A histidine sits in a helical stretch of our target, a dienelactone hydrolase domain-containing protein from Pseudoalteromonas. The site around it includes acidic side chains and a partly hydrophobic loop.

Target sequence: MNLVLVNDIFGKTAALKALAEELNAQSIVEPYGGVDMAFYNEQQAYEYFSQHISLDEYVAILQKAIKPLAGNIILIGFSVGASAIWSMSAHPAIKTIV

Starting antibody Fv: VH: QVQLQHSGGGLEQPGGSLRISCAASGFTFFGSGMSWVRQAPGKGLQWVSTIRWFSGNTHYADSVRGRFTVSRDTSKNMVYLQMNSLRVEDTALYYCVKTQGLDIFWGQGTLVTVSS VL: DIQMTQSPATLSVSPGETVTLSCRASQSIAIVLAWYRHKAGQAPMILVSGASNLESGAPARFSGSGYGTEFTLTITSLQSEDFAVYYCLQYFLLPLTFGQGTKVEVK

This is the structural model for those sequences.
Amino acid sequence: MNLVLVNDIFGKTAALKALAEELNAQSIVEPYGGVDMAFYNEQQAYEYFSQHISLDEYVAILQKAIKPLAGNIILIGFSVGASAIWSMSAHPAIKTIV
Amino acid sequence: QVQLQHSGGGLEQPGGSLRISCAASGFTFFGSGMSWVRQAPGKGLQWVSTIRWFSGNTHYADSVRGRFTVSRDTSKNMVYLQMNSLRVEDTALYYCVKTQGLDIFWGQGTLVTVSS
Amino acid sequence: DIQMTQSPATLSVSPGETVTLSCRASQSIAIVLAWYRHKAGQAPMILVSGASNLESGAPARFSGSGYGTEFTLTITSLQSEDFAVYYCLQYFLLPLTFGQGTKVEVK
């Protein structure tokens, strides 16, 4: 069973890391390559996300991240992460969407 | 080991065309922006163009819009800049630049010279 | 477009000194800023990324700091190869924009 967290436009924050540890999540998917971007507020994060990523790119990132996983996959999405999951919900590799 | 390897520079006449390339290796491409940045003789650096890696969405500086086309081949990890209707002021050392989150990487550059 | 302003334009210093270069953004860019050194005929050498992350291959005497709109690069114990022009660049928004440079020259 592969539990995967798919985060919002803030990326890999300390809070997300703590949640993943508490849930014993297999992995975290986030749009920025595993770094804390130190965004000041939501507007700043959105400006960066829309210019460099956007939903289409994030869907591609998510698809690539789950492709090598074997077995059942549980995805928990937050904000734009939930939107990315929803956009690919017809994908044949997805067994469970939260 | 992250590497950006340039090719395709050279000499061309005004009105001509030239294609330059950048081969990327050692990267995980997710959320990447691939950009072209240039430096004309005696000038500072100038952003030219950016392509989002997966979506293929493109952005251009006003000075090159309509003349230059950025593209990529995700199967070969290549970024291209097709330069048409070249002008003398396009003479510069052209760098490809990869950004991903806080990471930023530069290639060694390739020289494009436009003169009659 | 985000304007990047460097100060001072020129620093005249002796080898072994410690210097601090400044870079100011016209709007907040979080920490999405890099410092690089550019010598004629060579590719730009990225020294610091993410405002404070020392790049692999950059000498340990370089350090960066800052957040938002104000950033600094510090060079401790200047070496002969450190007399060059230093630039900041923001990659928070497009277009990518660059500071005009600070020249560090021997006194």
């Amino acid at each position: 069973m592969n539990l995967v967290l798919v985060n919002d436009i803030f990326g890999k924050t300390a809070a997300l890391k703590a949640l993943a540890e508490e849930l014993n999540a297999q992995s975290i998917v986030e749009p920025y390559g595993g770094v804390d971007m130190a965004f000041y507020n939501e507007q700043q994060a959105y400006e960066y996300f829309s210019q460099h990523i956007s939903l289409d790119e994030y869907v591609a990132i998510l698809q690539k991240a789950i492709k090598p996983l074997a077995g059942n996959i549980i995805l928990i999405g937050f904000s734009v992460g939930a939107s990315a999951i929803w956009s690919m919900s017809a994908h044949p590799a997805i067994k469970t969407i939260v | 080991q992250v590497q950006l390897q340039h090719s395709g520079g050279g000499l061309e006449q005004p009105g001509g065309s030239l294609r330059i390339s950048c081969a990327a290796s050692g990267f995980t491409f997710f959320g990447s922006g691939m950009s072209w940045v240039r430096q004309a003789p005696g000038k500072g650096l100038q952003w030219v163009s950016t392509i989002r890696w997966f979506s293929g969405n493109t952005h251009y500086a006003d000075s090159v819009r309509g003349r230059f086309t950025v593209s990529r081949d995700t199967s070969k990890n290549m970024v291209y800049l097709q330069m048409n209707s070249l002008r003398v002021e396009d003479t510069a050392l052209y760098y490809c630049v990869k950004t991903q989150g806080l990471d930023i990487f530069w290639g060694q550059g390739t020289l494009v010279t436009v003169s009659s | 477009d985000i304007q990047m302003t460097q100060s001072p334009a020129t620093l005249s210093v002796s080898p072994g000194e410690t210097v601090t270069l400044s870079c100011r953004a016209s709007q907040s860019i979080a920490i999405v800023l890099a410092w690089y050194r550019h010598k004629a005929g060579q590719a730009p050498m990225i020294l610091v990324s993410g405002a404070s992350n020392l790049e692999s291959g950059a000498p340990a005497r370089f350090s960066g700091s800052g957040y938002g709109t104000e950033f600094t690069l510090t060079i401790t114990s200047l070496q002969s190869e450190d007399f060059a022009v230093y630039y900041c660049l923001q990659y928070f928004l497009l277009p990518l924009t660059f500071g005009q440079g600070t020249k560090v020259e021997v006194k």

All structures and binding outcomes here are computed predictions, not laboratory measurements. Numbering runs sequentially along each chain.

At the start, the light chain meets that histidine, target His52, through backbone hydrogen bonds. The heavy chain reaches target Glu57 and, in the loop, Val35 and Met37.

Q: What happens with heavy-chain Gly101→Phe and Leu102→Pro, plus light-chain Leu93→Ala?

A: The model rates this variant far less likely to bind. Originally, the glycine backbone bonds to target Tyr48, Leu102 rests on target Val35 and Met37, and Leu93 on target Glu47 and Gln51. The variant cannot be placed reliably, so its contacts are unknown. We keep the starting design.

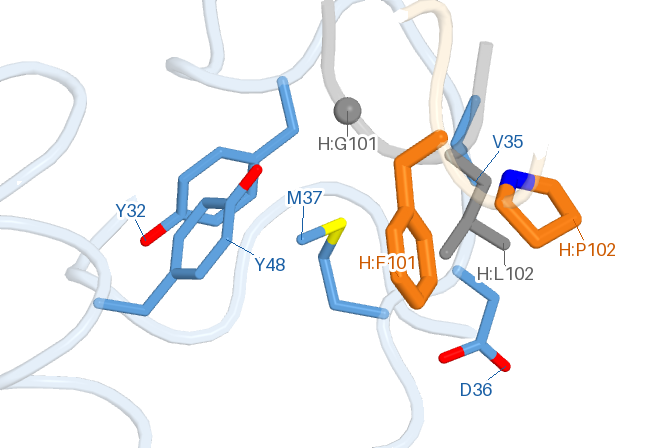
Heavy-chain Gly101→Phe and Leu102→Pro near target Val35, Met37 and Tyr48, with old side chains gray, new ones orange and target residues blue. In every panel, a dashed line is a polar contact in that particular model; the text follows the consensus of the predictions, so the two can differ.

Q: What about heavy-chain Gly33→Glu alone?

A: Binding becomes more likely, by the model. The glycine has no steady contact, whereas glutamate lies against target His52 and hydrogen-bonds to it. Nearby, heavy-chain Phe30 and Gly31 gain contacts with target Glu57, while heavy-chain Arg52 and Trp53 lose hydrogen bonds. Reaching the histidine plausibly helps, and this becomes the best design so far.

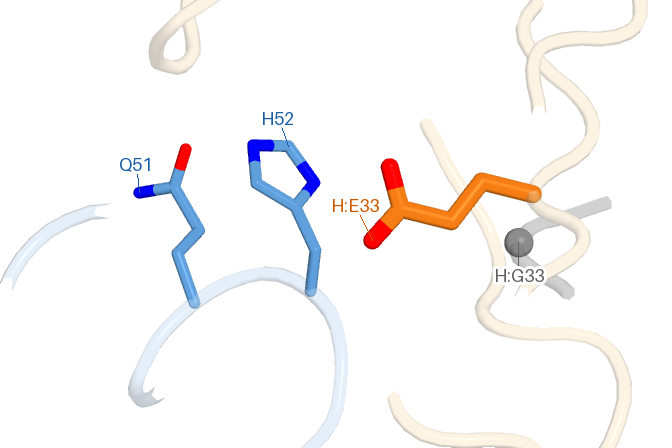
Heavy-chain Gly33→Glu beside target Gln51 and His52.

Q: Suppose we now make heavy-chain Glu33→Leu and Asn57→Val, with light-chain Phe92→Leu?

A: This variant is predicted to be more likely to bind. Leu33 still rests on target His52, suggesting that the hydrogen bond is dispensable. Heavy-chain position 57 has no steady contact before or after. Leu92 gives up target Phe39 but keeps Gln44, Tyr48 and the backbone bond to His52. No swap can be credited alone, and all three carry forward into the best design so far.

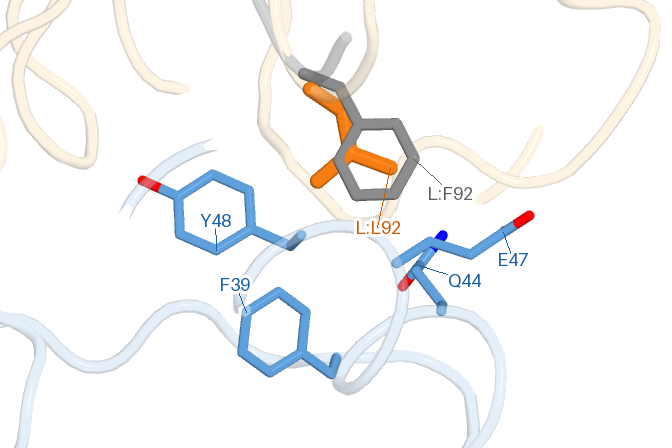
Light-chain Phe92→Leu near target Phe39, Gln44 and Tyr48.

Q: How does heavy-chain Gly101→Ile compare?

A: The modelled chance of binding is about the same. Glycine only grazes the target, while isoleucine settles against its Tyr32, Val35 and Met37. The added hydrophobic contact brings no evident benefit, so glycine stays.

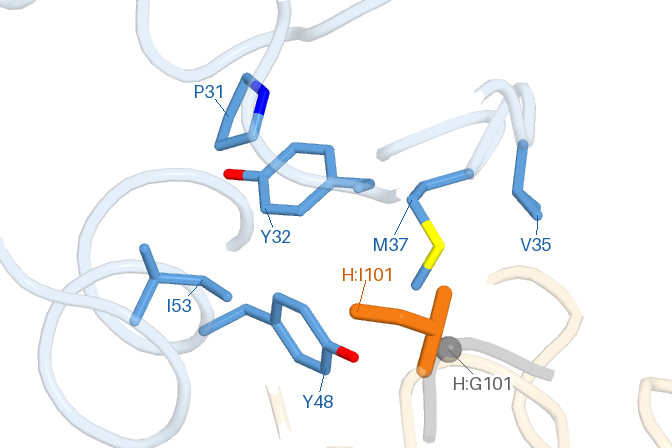
Heavy-chain Gly101→Ile among target Tyr32, Val35 and Met37.

Q: And heavy-chain Arg52→Tyr?

A: By the model, binding is far less likely. Arginine forms salt bridges with target Asp56 and Glu57 and hydrogen bonds with Ser54 and the Ile53 backbone. Tyrosine instead contacts target Gln51 and His52. Removing a positive charge beside two acids is the probable cost, and we keep arginine.

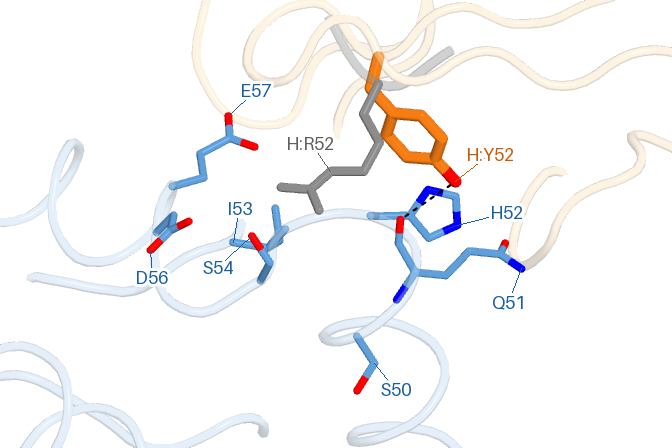
Heavy-chain Arg52→Tyr with target Gln51, His52, Asp56 and Glu57.

Q: What does light-chain Ser28→Glu do?

A: It leaves the predicted likelihood of binding essentially unchanged. Glutamate loses serine's side-chain hydrogen bond to target Gln44, but retains the backbone bond and the contact with target Tyr40. The swap is not adopted.

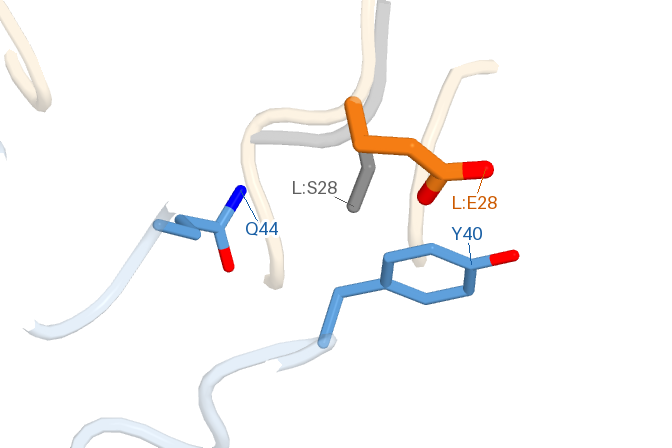
Light-chain Ser28→Glu beside target Tyr40 and Gln44.

Q: What if heavy-chain Gly31→Ala and Phe54→Val accompany light-chain Leu92→Tyr?

A: The model finds the variant less likely to bind. Tyr92 adds hydrogen bonds to target Glu47 and the Gln44 backbone. However, Ala31 loses the backbone bond to target Glu57, Val54 no longer covers target Asp56 and Ala60, and heavy-chain Arg52 loses its bridge to Asp56. These losses may outweigh the gains, and we set the variant aside.

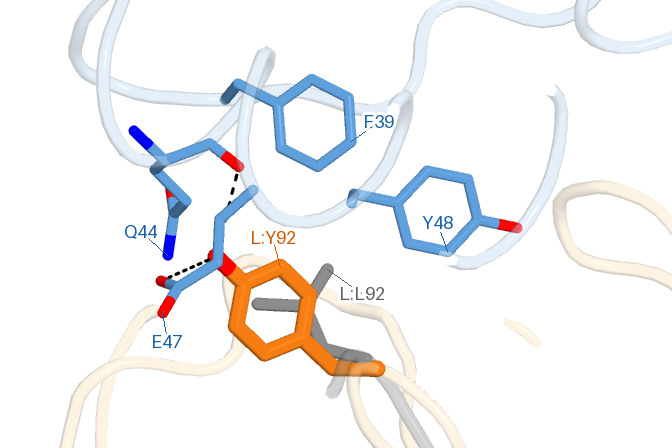
Light-chain Leu92→Tyr near target Phe39, Gln44, Glu47 and Tyr48.

Q: How about heavy-chain Gly101→Leu with light-chain Leu92→Arg and Leu93→Ser?

A: Binding is computed to be less likely. Leu101 reaches the target's hydrophobic loop, Arg92 gains a salt bridge to target Glu47, and Ser93 trades packing against that acid for a hydrogen bond. Meanwhile, light-chain Ser28 loses target Tyr40 and its backbone bond to Gln44, and heavy-chain Phe30 loses target Lys64. Attractive local pairings may disturb the wider fit. None is kept.

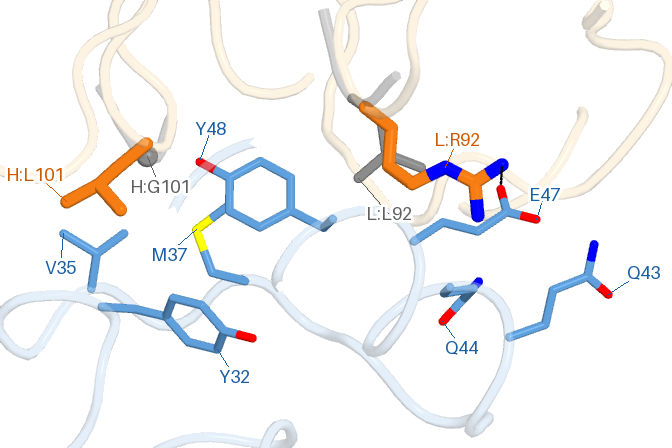
Light-chain Leu92→Arg and heavy-chain Gly101→Leu with target Val35, Met37, Glu47 and Tyr48.

Q: What follows from heavy-chain Phe30→Trp and Leu33→Tyr, plus light-chain Leu92→Ser?

A: The result is far less likely to bind, by the model, and is dropped. Beforehand, Phe30 lies along target Glu57, Ala60, Ile61 and Lys64, Leu33 meets target His52, and Leu92 covers target Gln44 and Tyr48. Enlarging two side chains and shrinking the third could spoil this fit, but no dependable structure emerges to tell us.

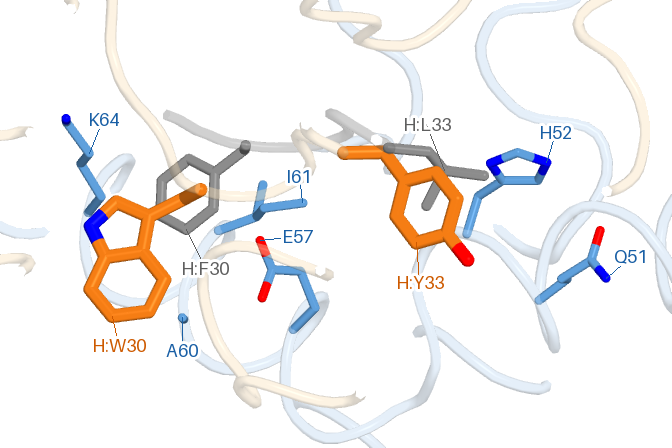
Heavy-chain Phe30→Trp and Leu33→Tyr near target His52, Glu57, Ile61 and Lys64.

Q: Where do heavy-chain Gly31→His and Arg52→Asn, with light-chain Leu94→Arg, take us?

A: To a design the model considers less likely to bind. His31 adds contact with target Tyr32 and Ile53, and Arg94 preserves leucine's contacts with target Gln51. Short, neutral Asn52 loses arginine's salt bridges and hydrogen bonds. Given the tyrosine variant, that is the likeliest cause. We keep none of these swaps.

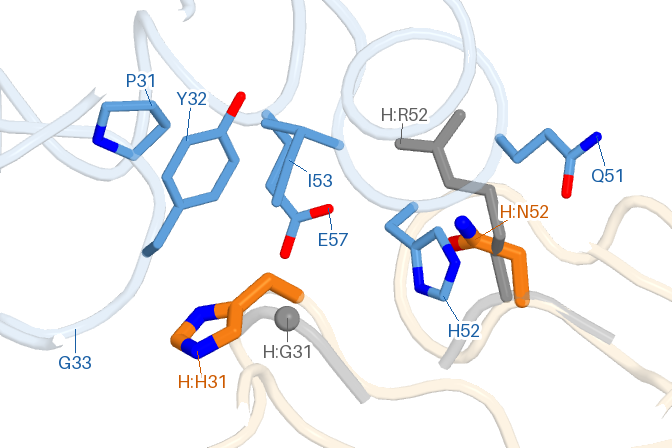
Heavy-chain Arg52→Asn and Gly31→His with target Tyr32, His52, Ile53 and Glu57.

Q: What would you expect from heavy-chain Leu33→Val and Gly101→Phe, plus light-chain Ile31→Lys?

A: Predicted binding is about as likely as before. Valine maintains contact with target His52, phenylalanine reaches target Tyr32 and Val35, and lysine adds a bond to the target's Asp36 backbone. Heavy-chain Arg52 loses its bridge to target Asp56, perhaps offsetting these additions. The best design so far stands.

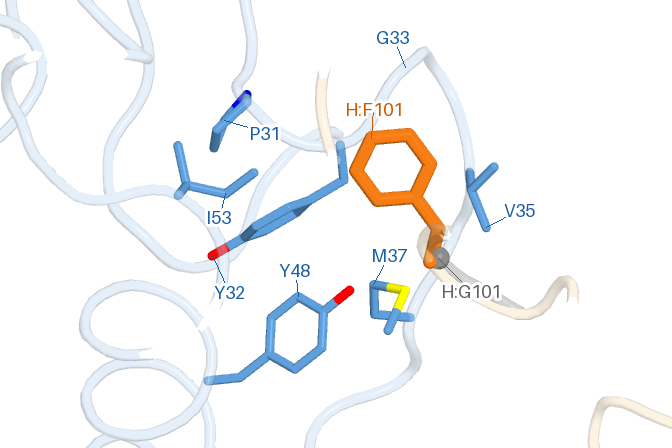
Heavy-chain Gly101→Phe among target Tyr32, Gly33, Val35 and Tyr48.

Q: And from heavy-chain Phe54→Thr with light-chain Ala30→Leu and Leu92→Thr?

A: The model makes binding far less likely. The threonines replace larger hydrophobic side chains that rest on target Asp56, Glu57 and Ala60, and on Gln44 and Tyr48, while Ala30 only skims the target. Lost packing is a possible cause, but the new complex is too uncertain to interpret. We discard it.

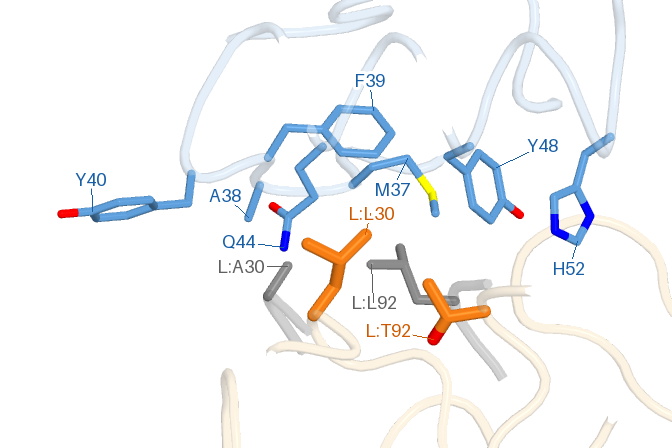
Light-chain Leu92→Thr and Ala30→Leu near target Phe39, Gln44 and Tyr48.

Q: How does light-chain Ala30→Phe fare alone?

A: It is less likely to bind, according to the model. Unlike alanine, the ring spreads over target Ala38 through Asn41 and Gln44. Yet light-chain Ser28 and Tyr67 lose hydrogen bonds to target Gln44 and the Tyr40 backbone, respectively. The bulk seems to displace its neighbours, so alanine stays.

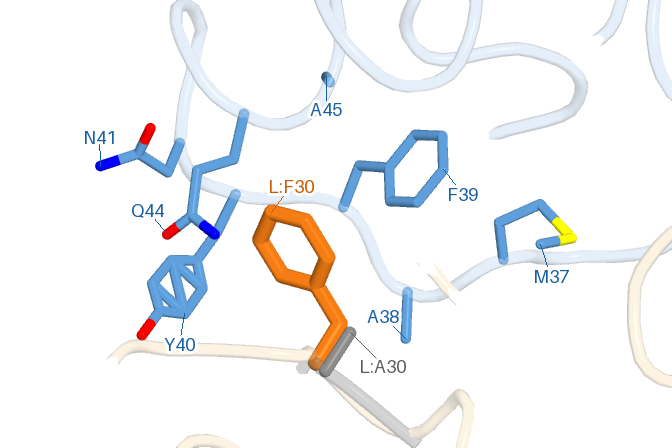
Light-chain Ala30→Phe beside target Ala38, Phe39, Tyr40 and Gln44.

Q: What about light-chain Ser28→Thr?

A: The model sees no real difference. Like glutamate, threonine keeps target Tyr40 and the backbone bond to Gln44 without the side-chain bond, which therefore appears to matter little. Serine remains.

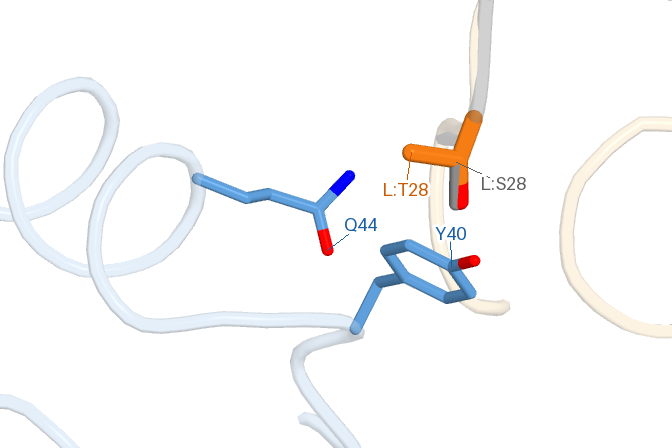
Light-chain Ser28→Thr with target Tyr40 and Gln44.

Q: Suppose heavy-chain Ser55→Arg and Gly101→Ser join light-chain Ser28→Gln?

A: Binding is about equally likely, by the model. Arg55 turns a glancing contact with target Asp56 into a salt bridge, Ser101 gains hydrogen bonds to target Tyr32 and Tyr48, and Gln28 loses the side-chain bond to target Gln44. The contacts do not explain why nothing is gained. These swaps are left behind.

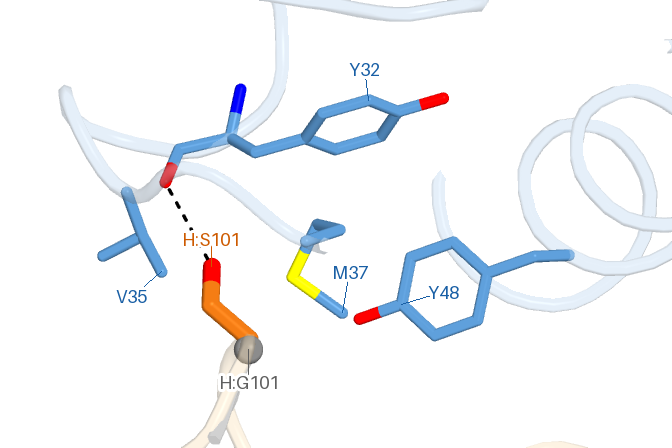
Heavy-chain Gly101→Ser near target Tyr32, Val35 and Tyr48.

The best design overall is the third variant, carrying heavy-chain Gly33→Leu and Asn57→Val and light-chain Phe92→Leu relative to the start. The model rates it far more likely to bind than the starting antibody, with moderate confidence in its interface.

Final sequence: VH: QVQLQHSGGGLEQPGGSLRISCAASGFTFFGSLMSWVRQAPGKGLQWVSTIRWFSGVTHYADSVRGRFTVSRDTSKNMVYLQMNSLRVEDTALYYCVKTQGLDIFWGQGTLVTVSS VL: DIQMTQSPATLSVSPGETVTLSCRASQSIAIVLAWYRHKAGQAPMILVSGASNLESGAPARFSGSGYGTEFTLTITSLQSEDFAVYYCLQYLLLPLTFGQGTKVEVK

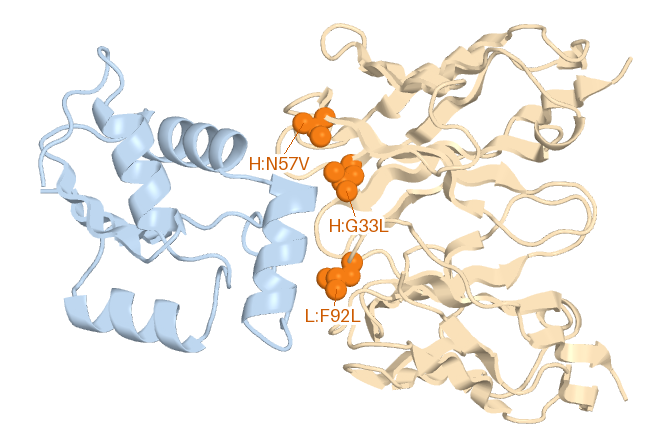
The whole final complex, with the target pale blue, the binder pale orange and side chains that differ from the start as orange spheres.

So what does this target want? The predictions favor arginine at heavy-chain 52, facing target Asp56 and Glu57, and a medium-sized side chain such as leucine at heavy-chain 33, against target His52. They also favor designs that retain hydrophobic packing from heavy-chain Phe30, Phe54 and Leu102 and light-chain Leu92, although no variant tests these singly. Backbone bonds from heavy-chain Gly31 and light-chain 28, 92 and 94 support that packing.

Heavy-chain 101 and light-chain 28 accept several side chains without predicted gain. The predictions argue against removing the arginine, placing a bulky residue at light-chain 30, or adding contacts at the expense of established ones.